# Reshaping a nanobody against a HalOD1 domain protein

Our target is a HalOD1 output domain-containing protein from Salinigranum: MNTTGTAHVRQDDTVLVTRSFTDEQPSKSILHAFAELDVDLFGTEELLADVVDPDALDELLRTADGRIRASMVLWDHPVVVTSDVVRVFDPATDGE

Our starting nanobody, numbered sequentially along its chain: QVQLVESGGGSVQAGGSLRLSCAASGYTSNIFLMAWFRQAPGKGDERVAVIVRSTGSANYADSVKGRFTISQDNAKNTVYLQMNSLKPEDTALYYCASLSWDPFGKPHTNWGQGTQVTVSS

In silico complex, binder last:
Amino acid sequence: MNTTGTAHVRQDDTVLVTRSFTDEQPSKSILHAFAELDVDLFGTEELLADVVDPDALDELLRTADGRIRASMVLWDHPVVVTSDVVRVFDPATDGE
Amino acid sequence: QVQLVESGGGSVQAGGSLRLSCAASGYTSNIFLMAWFRQAPGKGDERVAVIVRSTGSANYADSVKGRFTISQDNAKNTVYLQMNSLKPEDTALYYCASLSWDPFGKPHTNWGQGTQVTVSS
């Protein structure tokens, strides 16, 4: 149902933003999803590239034809991205 | 590489309105977000409003929701802050910021010098 295609969606899977995209690279769509949140990215030193190779991510998802999803933690938020959807989750108590 | 110049600040009585402008120049094609921040005397910086250049989506601090509106004119590389129903608590140095981003680059924040807004009782 709502967890199709992810093995790492945790019990605290409150979704803060869901962003559908077309004709946009998944790596760029992740940035747009965070821009919709009240997360202060100004002055940040953490890069998407510190977490995942953006070109490799974009190529993988482009060629997977919707069958692959990537999961990561970026800017203290869990993120799930496919070839056409990004979800950003609540950073709640992920240390459990 | 991005230069930000604010204008439109000044003094106004409580209940009044002001419109701030922030003009961006230089390498503006990679700007992803524009924002307004403020620094009141004796307080830390507060992000007042942010706008996504490509979509026009905006977010606001709770303290200004319903009173302030951020907008943009991308043809002029300019972002605006319309401030209505001003209160003495809104007195601050208002400055804009831009965030540039690309897949291979570090996010780069540029800061303006600011324009003073003073709201008297």

Every structure and every effect on binding here is a model's prediction, untested at the bench.

## F32N/V52F/W101Y/P107Q

We begin with F32N/V52F/W101Y/P107Q, spanning all three binding loops. The starting nanobody has no reliable placement, so we cannot say what the old residues touch. This combination is predicted to weaken binding. The mutant is just as hard to place, leaving no contacts to explain why.

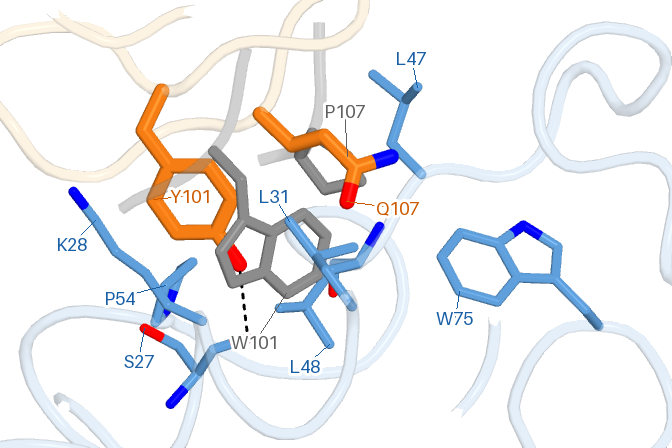
W101Y and P107Q near target Leu31 and Trp75, with the binders superimposed, old side chains gray, new ones orange and target residues blue. In every panel, a dashed line is a polar contact in that particular model; the text counts only contacts that most of the models share.

## N59E

Next, N59E adds a negative charge to CDR2, where Asn59 has no known partner. The mutant is expected to bind more weakly than the working design. An acidic target might disfavor glutamate, but without a trustworthy pose that is a guess.

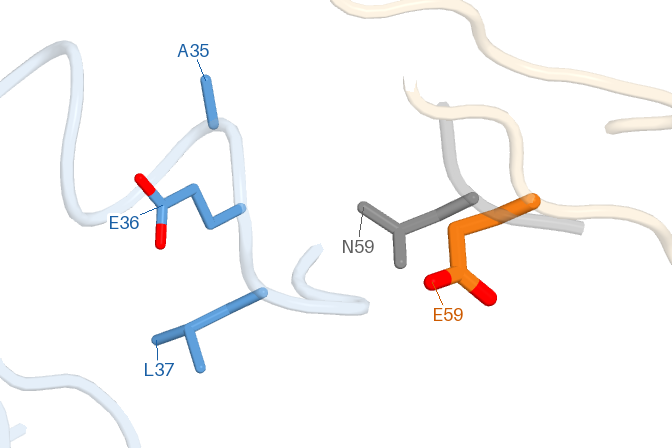
N59E with target Ala35, Glu36 and Leu37.

## L33Q/S57R

Still on the starting sequence, take L33Q in CDR1 and S57R in CDR2, again with no known contacts. Under L33Q/S57R, the predicted interface becomes far stronger.

Now we have a pose to read. The binder's Gln33 hydrogen-bonds to the backbone of target Leu37, and its Arg57 to that of target Glu36. Both new side chains can donate hydrogen bonds, which plausibly anchors them where a target helix ends, though we cannot divide the credit. This becomes our working design.

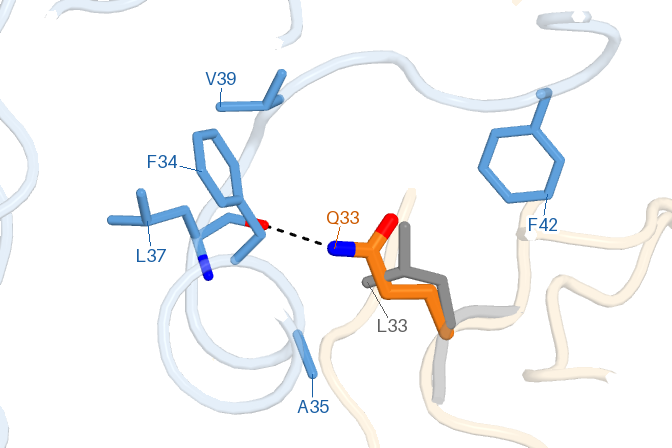
L33Q with target Ala35, Leu37 and Phe42, the binders superimposed.

## F32L/W101F

F32L/W101F shrinks two aromatics. The binder's Phe32 rests on target Ala35 and Leu41, and its Trp101, in CDR3, on target Leu31, Ala35 and Trp75. The modelled complex is likely about as tight as with the working design.

Leu32 keeps only target Ala35, while Phe101 touches target Leu31, Leu41 and Trp75. Leu41 has simply changed partners, which may explain the draw. We adopt neither substitution.

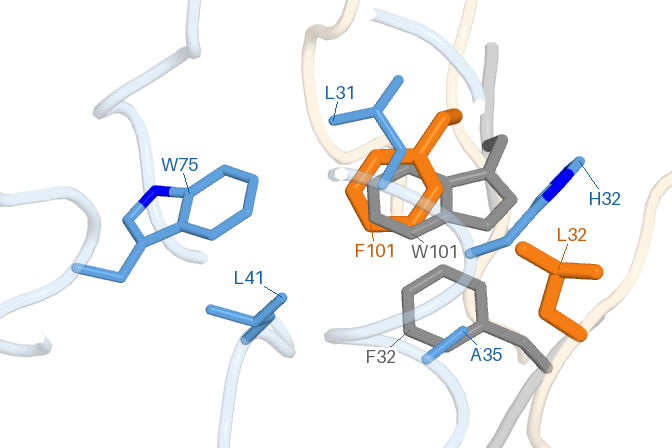
F32L and W101F with target Leu31, Ala35, Leu41 and Trp75.

## F32L

What about F32L alone, removing the ring that lies against target Ala35 and Leu41? When it is applied, predicted binding weakens.

Leu32 again misses target Leu41, and this time position 101 does not take over. The binder's Arg47 also leaves target Phe42, and its Asn59 loses a hydrogen bond to target Asp38, as in the previous mutant. That comparison suggests Phe101 was compensating. We keep Phe32.

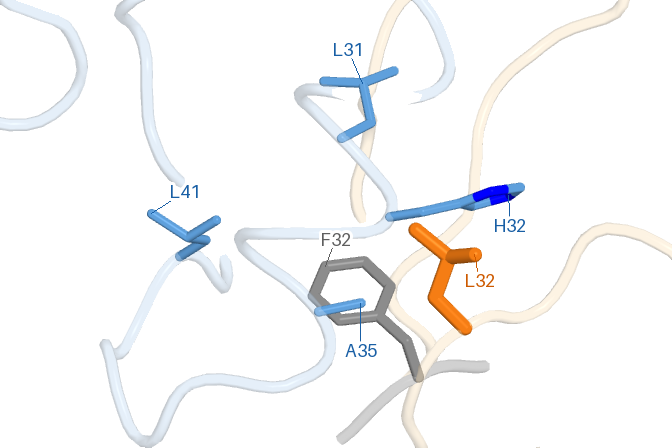
F32L with target Leu31, Ala35 and Leu41.

## W101F/G105D/K106R/H108V

Turn to CDR3 and W101F/G105D/K106R/H108V. Trp101 sits against target Leu31, Ala35 and Trp75, Gly105 grazes target Leu31, Lys106 leans on target Leu47, and His108 has no lasting partner. This set is predicted to strengthen binding.

Asp105 forms a salt bridge with target Lys28 and packs against both it and Leu31. Phe101 retains target Leu31 and Trp75, Arg106 retains target Leu47, and Val108 stays clear. The charge pair is a tempting explanation, but it is not isolated. We carry all four forward, noting that the binder's Phe32 no longer reaches target Leu41.

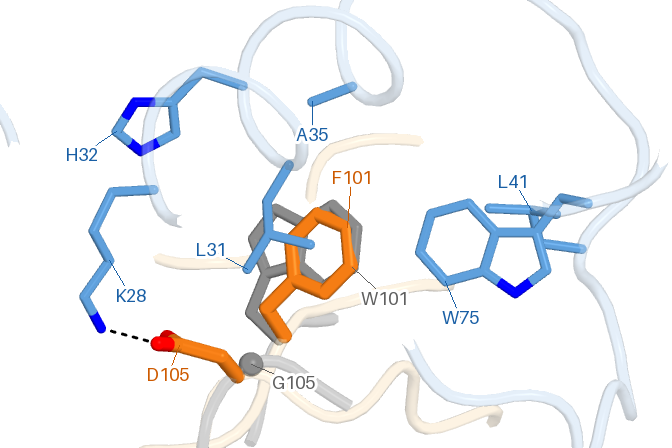
W101F and G105D with target Lys28, Leu31 and Trp75.

## A35L/V50H/R106K/T109S

Now consider A35L/V50H/R106K/T109S. The binder's Ala35, Val50 and Thr109 all surround target Phe42. Thr109 also hydrogen-bonds to the backbone of target Gly43, and Arg106 lies on target Leu47. This mutant is expected to bind far more weakly than the working design.

No dependable pose survives. Changing size and polarity around one ring probably spoils its pocket, though we cannot single out a substitution.

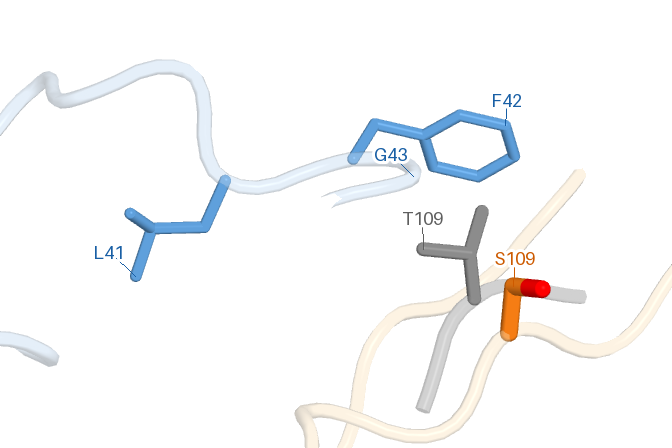
T109S with target Leu41, Phe42 and Gly43.

## S98G

S98G removes a CDR3 side chain from a residue that only brushes target Phe42. The computed interface becomes neither clearly stronger nor weaker.

Gly98 is just as marginal. The binder's Arg47 gains a salt bridge to target Asp38, while its Val52 loses touch with that residue. The serine seems to contribute little, and the working design stands.

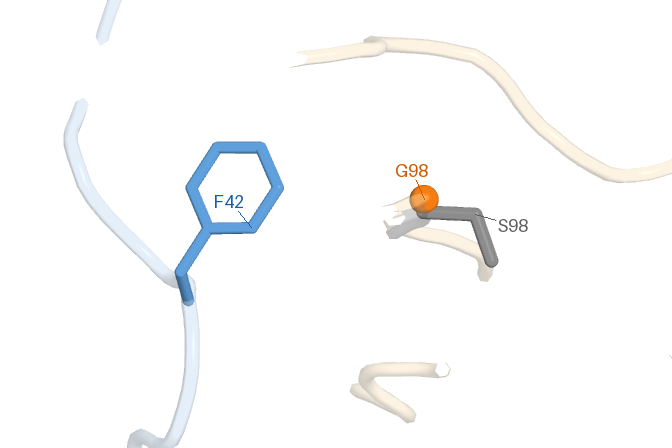
S98G beside target Phe42.

## P107V/T109I

P107V/T109I installs branched, nonpolar side chains in CDR3. Pro107 nestles against target Thr44 and Trp75, and Thr109 has its contacts with target Phe42 and Gly43. The modelled complex is likely far looser than with the working design.

Val107 keeps Trp75 but loses Thr44. Ile109 still touches Phe42 but, lacking a hydroxyl, gives up the hydrogen bond to Gly43. That loss may matter, as may the loop shape proline imposes.

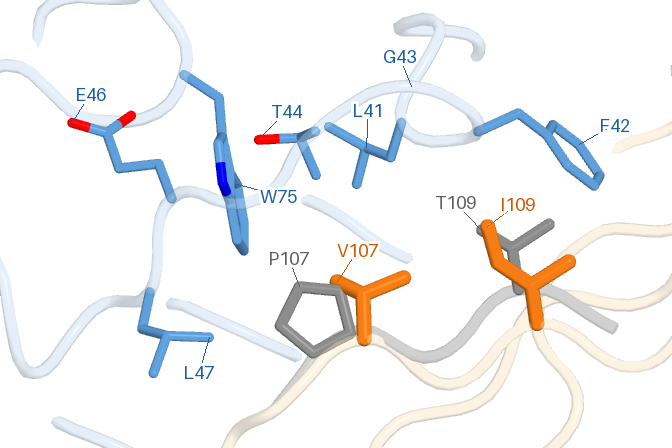
P107V and T109I with target Phe42, Gly43, Thr44 and Trp75.

## L99Y/D105I/P107V/T109V

L99Y/D105I/P107V/T109V revisits those positions, the partners of target Thr44, Trp75, Phe42 and Gly43. It also replaces Leu99, which lies on target Leu41 and Phe42, and Asp105, paired with target Lys28. With these applied, predicted binding falls sharply.

The pose becomes uncertain. Isoleucine cannot make the salt bridge, valine cannot make threonine's hydrogen bond, and tyrosine may crowd Phe42. Any of these could contribute.

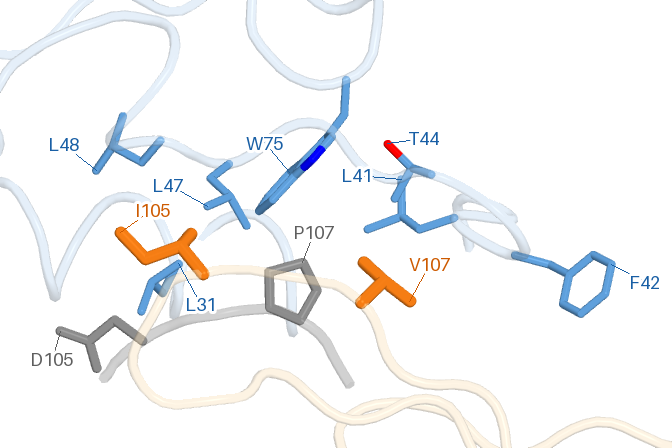
D105I and P107V with target Leu31, Thr44 and Trp75.

## Q33N/P107R

Q33N/P107R shortens Gln33, which bonds to the backbone of target Leu37 and touches target Phe42, and replaces the proline facing target Thr44 and Trp75. The pair is predicted to weaken binding greatly.

Again the model cannot settle on a pose. Asparagine may fall short of the backbone, and a long, charged arginine may fit poorly where a compact ring sat.

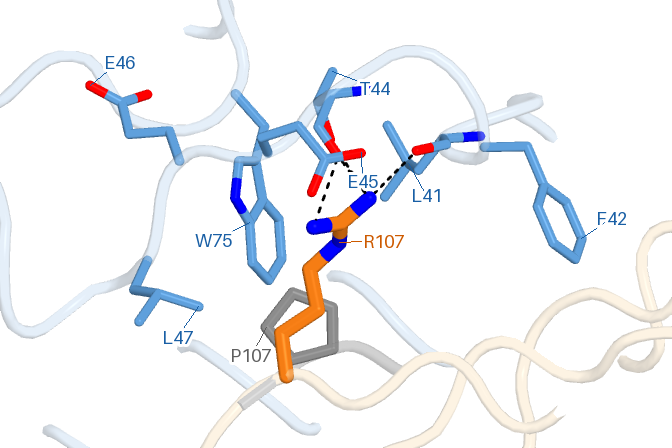
P107R with target Thr44, Glu46 and Trp75.

## F32M/V52I/S54E/T109V

Here is F32M/V52I/S54E/T109V. Phe32 touches target Ala35, Val52 touches target Glu36 and Asp38, and Ser54 skims Glu36. Thr109 holds target Phe42 and Gly43. This mutant is expected to bind more weakly than the working design.

Met32 adds target His32, while Ile52 keeps only Glu36. Glu54 brings its negative charge close to Glu36, and Val109 drops the Gly43 hydrogen bond. Repulsion and the missing bond are both plausible costs.

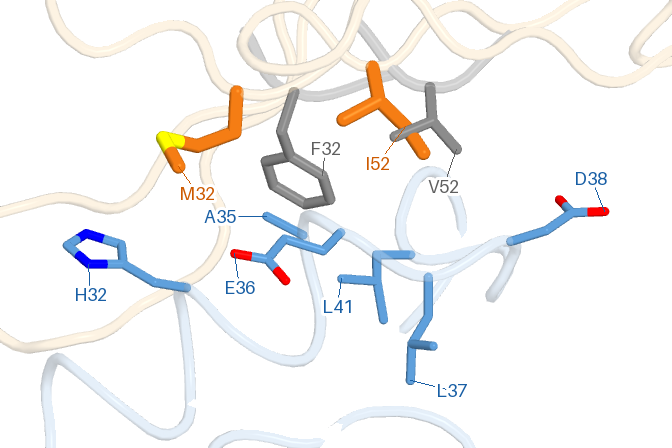
F32M and V52I with target His32, Ala35, Glu36 and Asp38.

## F32L with the revised CDR3

We return to F32L, with the revised CDR3 in place and Phe32 touching only target Ala35. Under this substitution, the predicted interface becomes stronger.

Leu32 keeps that contact. The binder's Gln33 gains a hydrogen bond to the backbone of target Ala35, and its Ser54 gains one to target Glu36. The binder's Arg47 moves its salt bridge from target Asp40 to Asp38, although Asn59 loses its hydrogen bond there.

Why the reversal? Earlier, leucine sacrificed contact with target Leu41. Here that contact is already gone, and the smaller side chain may let its neighbors settle closer. Leu32 joins the working design.

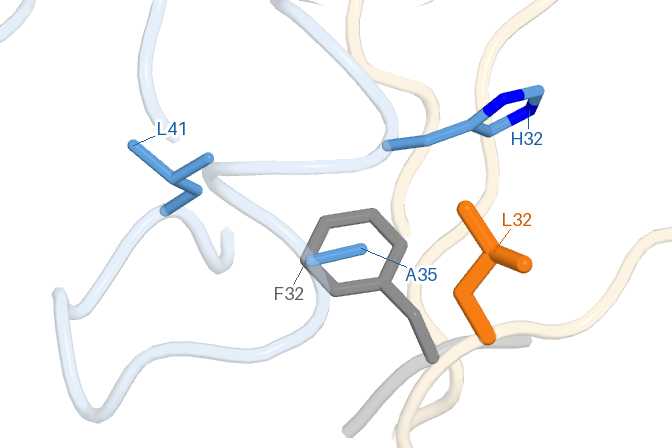
F32L with target His32, Ala35 and Leu41.

## P107A

P107A removes the proline ring lying against target Thr44 and Trp75. The modelled complex is likely looser than with the working design.

Ala107 loses Trp75 and only just reaches Thr44. This single substitution shows that proline matters to the prediction, probably through both packing and loop rigidity.

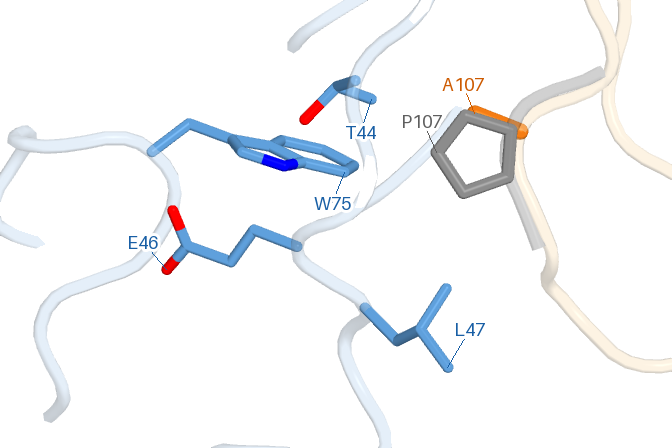
P107A with target Thr44, Leu47 and Trp75.

## A35L

A35L enlarges the binder's Ala35, which sits against target Phe42. When it is applied, predicted binding weakens dramatically.

Leu35 still touches the ring, but the binder's Arg47 and Val50 no longer do, and its Ser54 loses the bond to target Glu36. Leucine apparently occupies space that Phe42 needs. This could also account for much of the loss in the earlier mutant containing A35L.

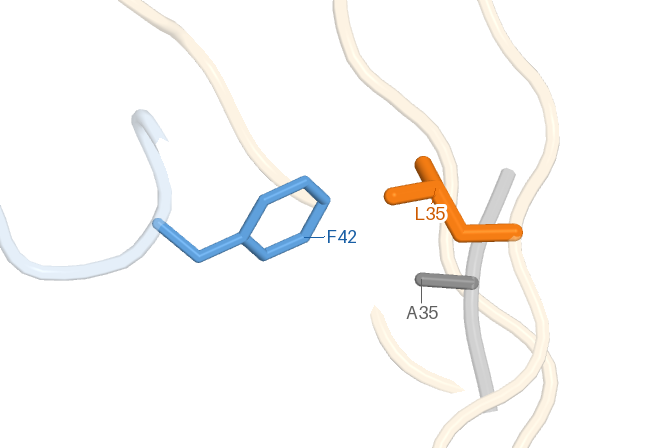
A35L beside target Phe42.

## N59T/L99S/F101Y/R106K

In N59T/L99S/F101Y/R106K, every replaced residue touches the target: Asn59 meets Asp38, Leu99 meets Leu41 and Phe42, Phe101 meets Leu31, Leu41 and Trp75, and Arg106 meets Leu47. The combination is predicted to weaken binding severely.

We have no reliable pose to inspect. Serine removes nonpolar bulk and tyrosine adds a hydroxyl, both plausibly unwelcome on this greasy patch, but neither is tested alone.

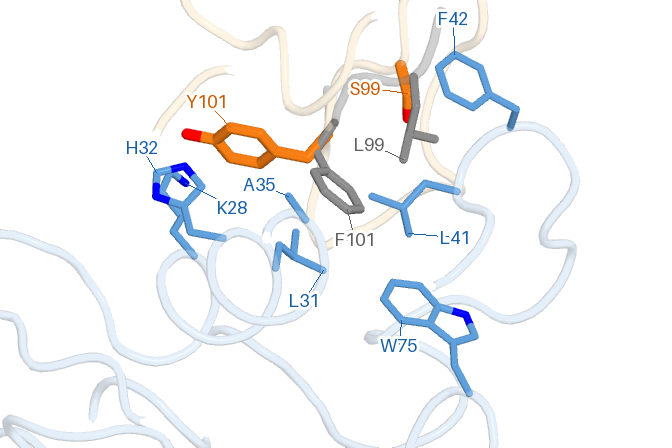
L99S and F101Y with target Leu31, Leu41, Phe42 and Trp75.

## R53S/S54D/A58I/T109Y

Take R53S/S54D/A58I/T109Y. Arg53 and Ala58 make no persistent contact, Ser54 bonds to target Glu36, and Thr109 holds target Phe42 and Gly43. This mutant is expected to bind far more weakly than the working design.

The binder shifts. Ser53 and Ile58 remain unengaged, Asp54 merely grazes target His32, and Tyr109 keeps Phe42 but bonds to the backbone of target Leu41 instead of Gly43. The binder's Gln33 loses its backbone hydrogen bonds. Tyrosine's bulk, or an acid near Glu36, may force the move.

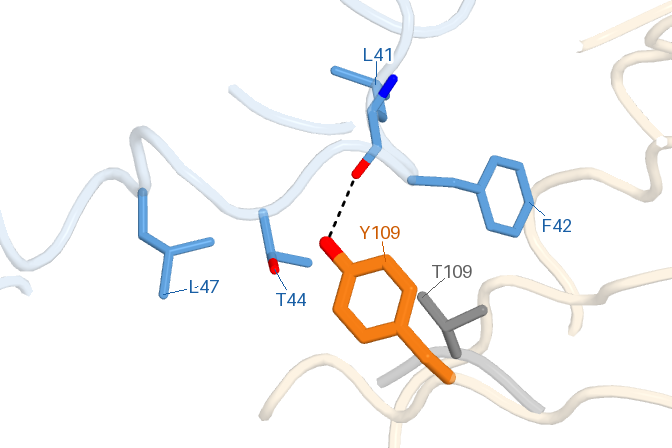
T109Y with target Leu41, Phe42 and Thr44, the binders superimposed.

## What this target wants

Our best design carries F32L/L33Q/S57R/W101F/G105D/K106R/H108V. It has a confidently modelled interface and is predicted to bind far better than the start.

Its sequence is: QVQLVESGGGSVQAGGSLRLSCAASGYTSNILQMAWFRQAPGKGDERVAVIVRSTGRANYADSVKGRFTISQDNAKNTVYLQMNSLKPEDTALYYCASLSFDPFDRPVTNWGQGTQVTVSS

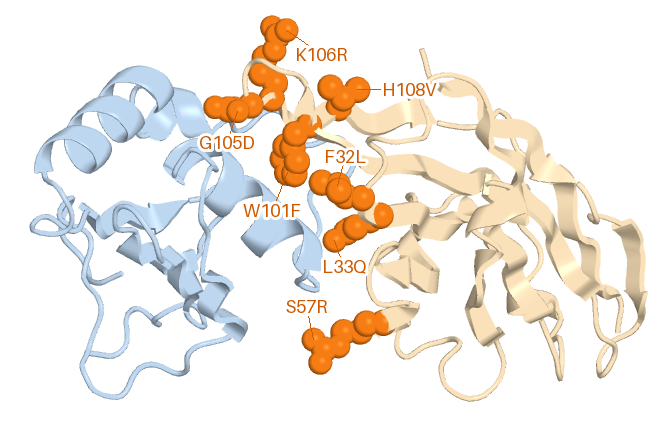
The final complex, target pale blue and binder pale orange, with side chains changed from the start as orange spheres.

The predictions favor, above all, a pocket for target Phe42. The binder lines it with Gln33, Ala35, Phe37, Arg47, Val50, Ala97, Leu99, Thr109 and Trp111, and position 35 needs to stay small. Beside it, they favor nonpolar packing: the binder's Phe101 on target Leu31, Leu41 and Trp75, and its Pro107 on target Thr44 and Trp75. Leucine at binder position 32 helps only with the revised CDR3.

Around this core, the favored design uses well-placed polar groups, though their individual worth is not isolated. The binder's Gln33 reaches the backbone of target Ala35 and Leu37, Thr109 that of target Gly43, and Ser54 bonds to target Glu36. Binder Asp105 pairs with target Lys28, and binder Arg47 with target Asp38. Arg57 arrives with the large early gain but has no steady contact in the final model.

The predictions argue against crowding the Phe42 pocket or replacing the binder's Pro107 and, less directly, against replacing its Thr109 or placing an acid near target Glu36.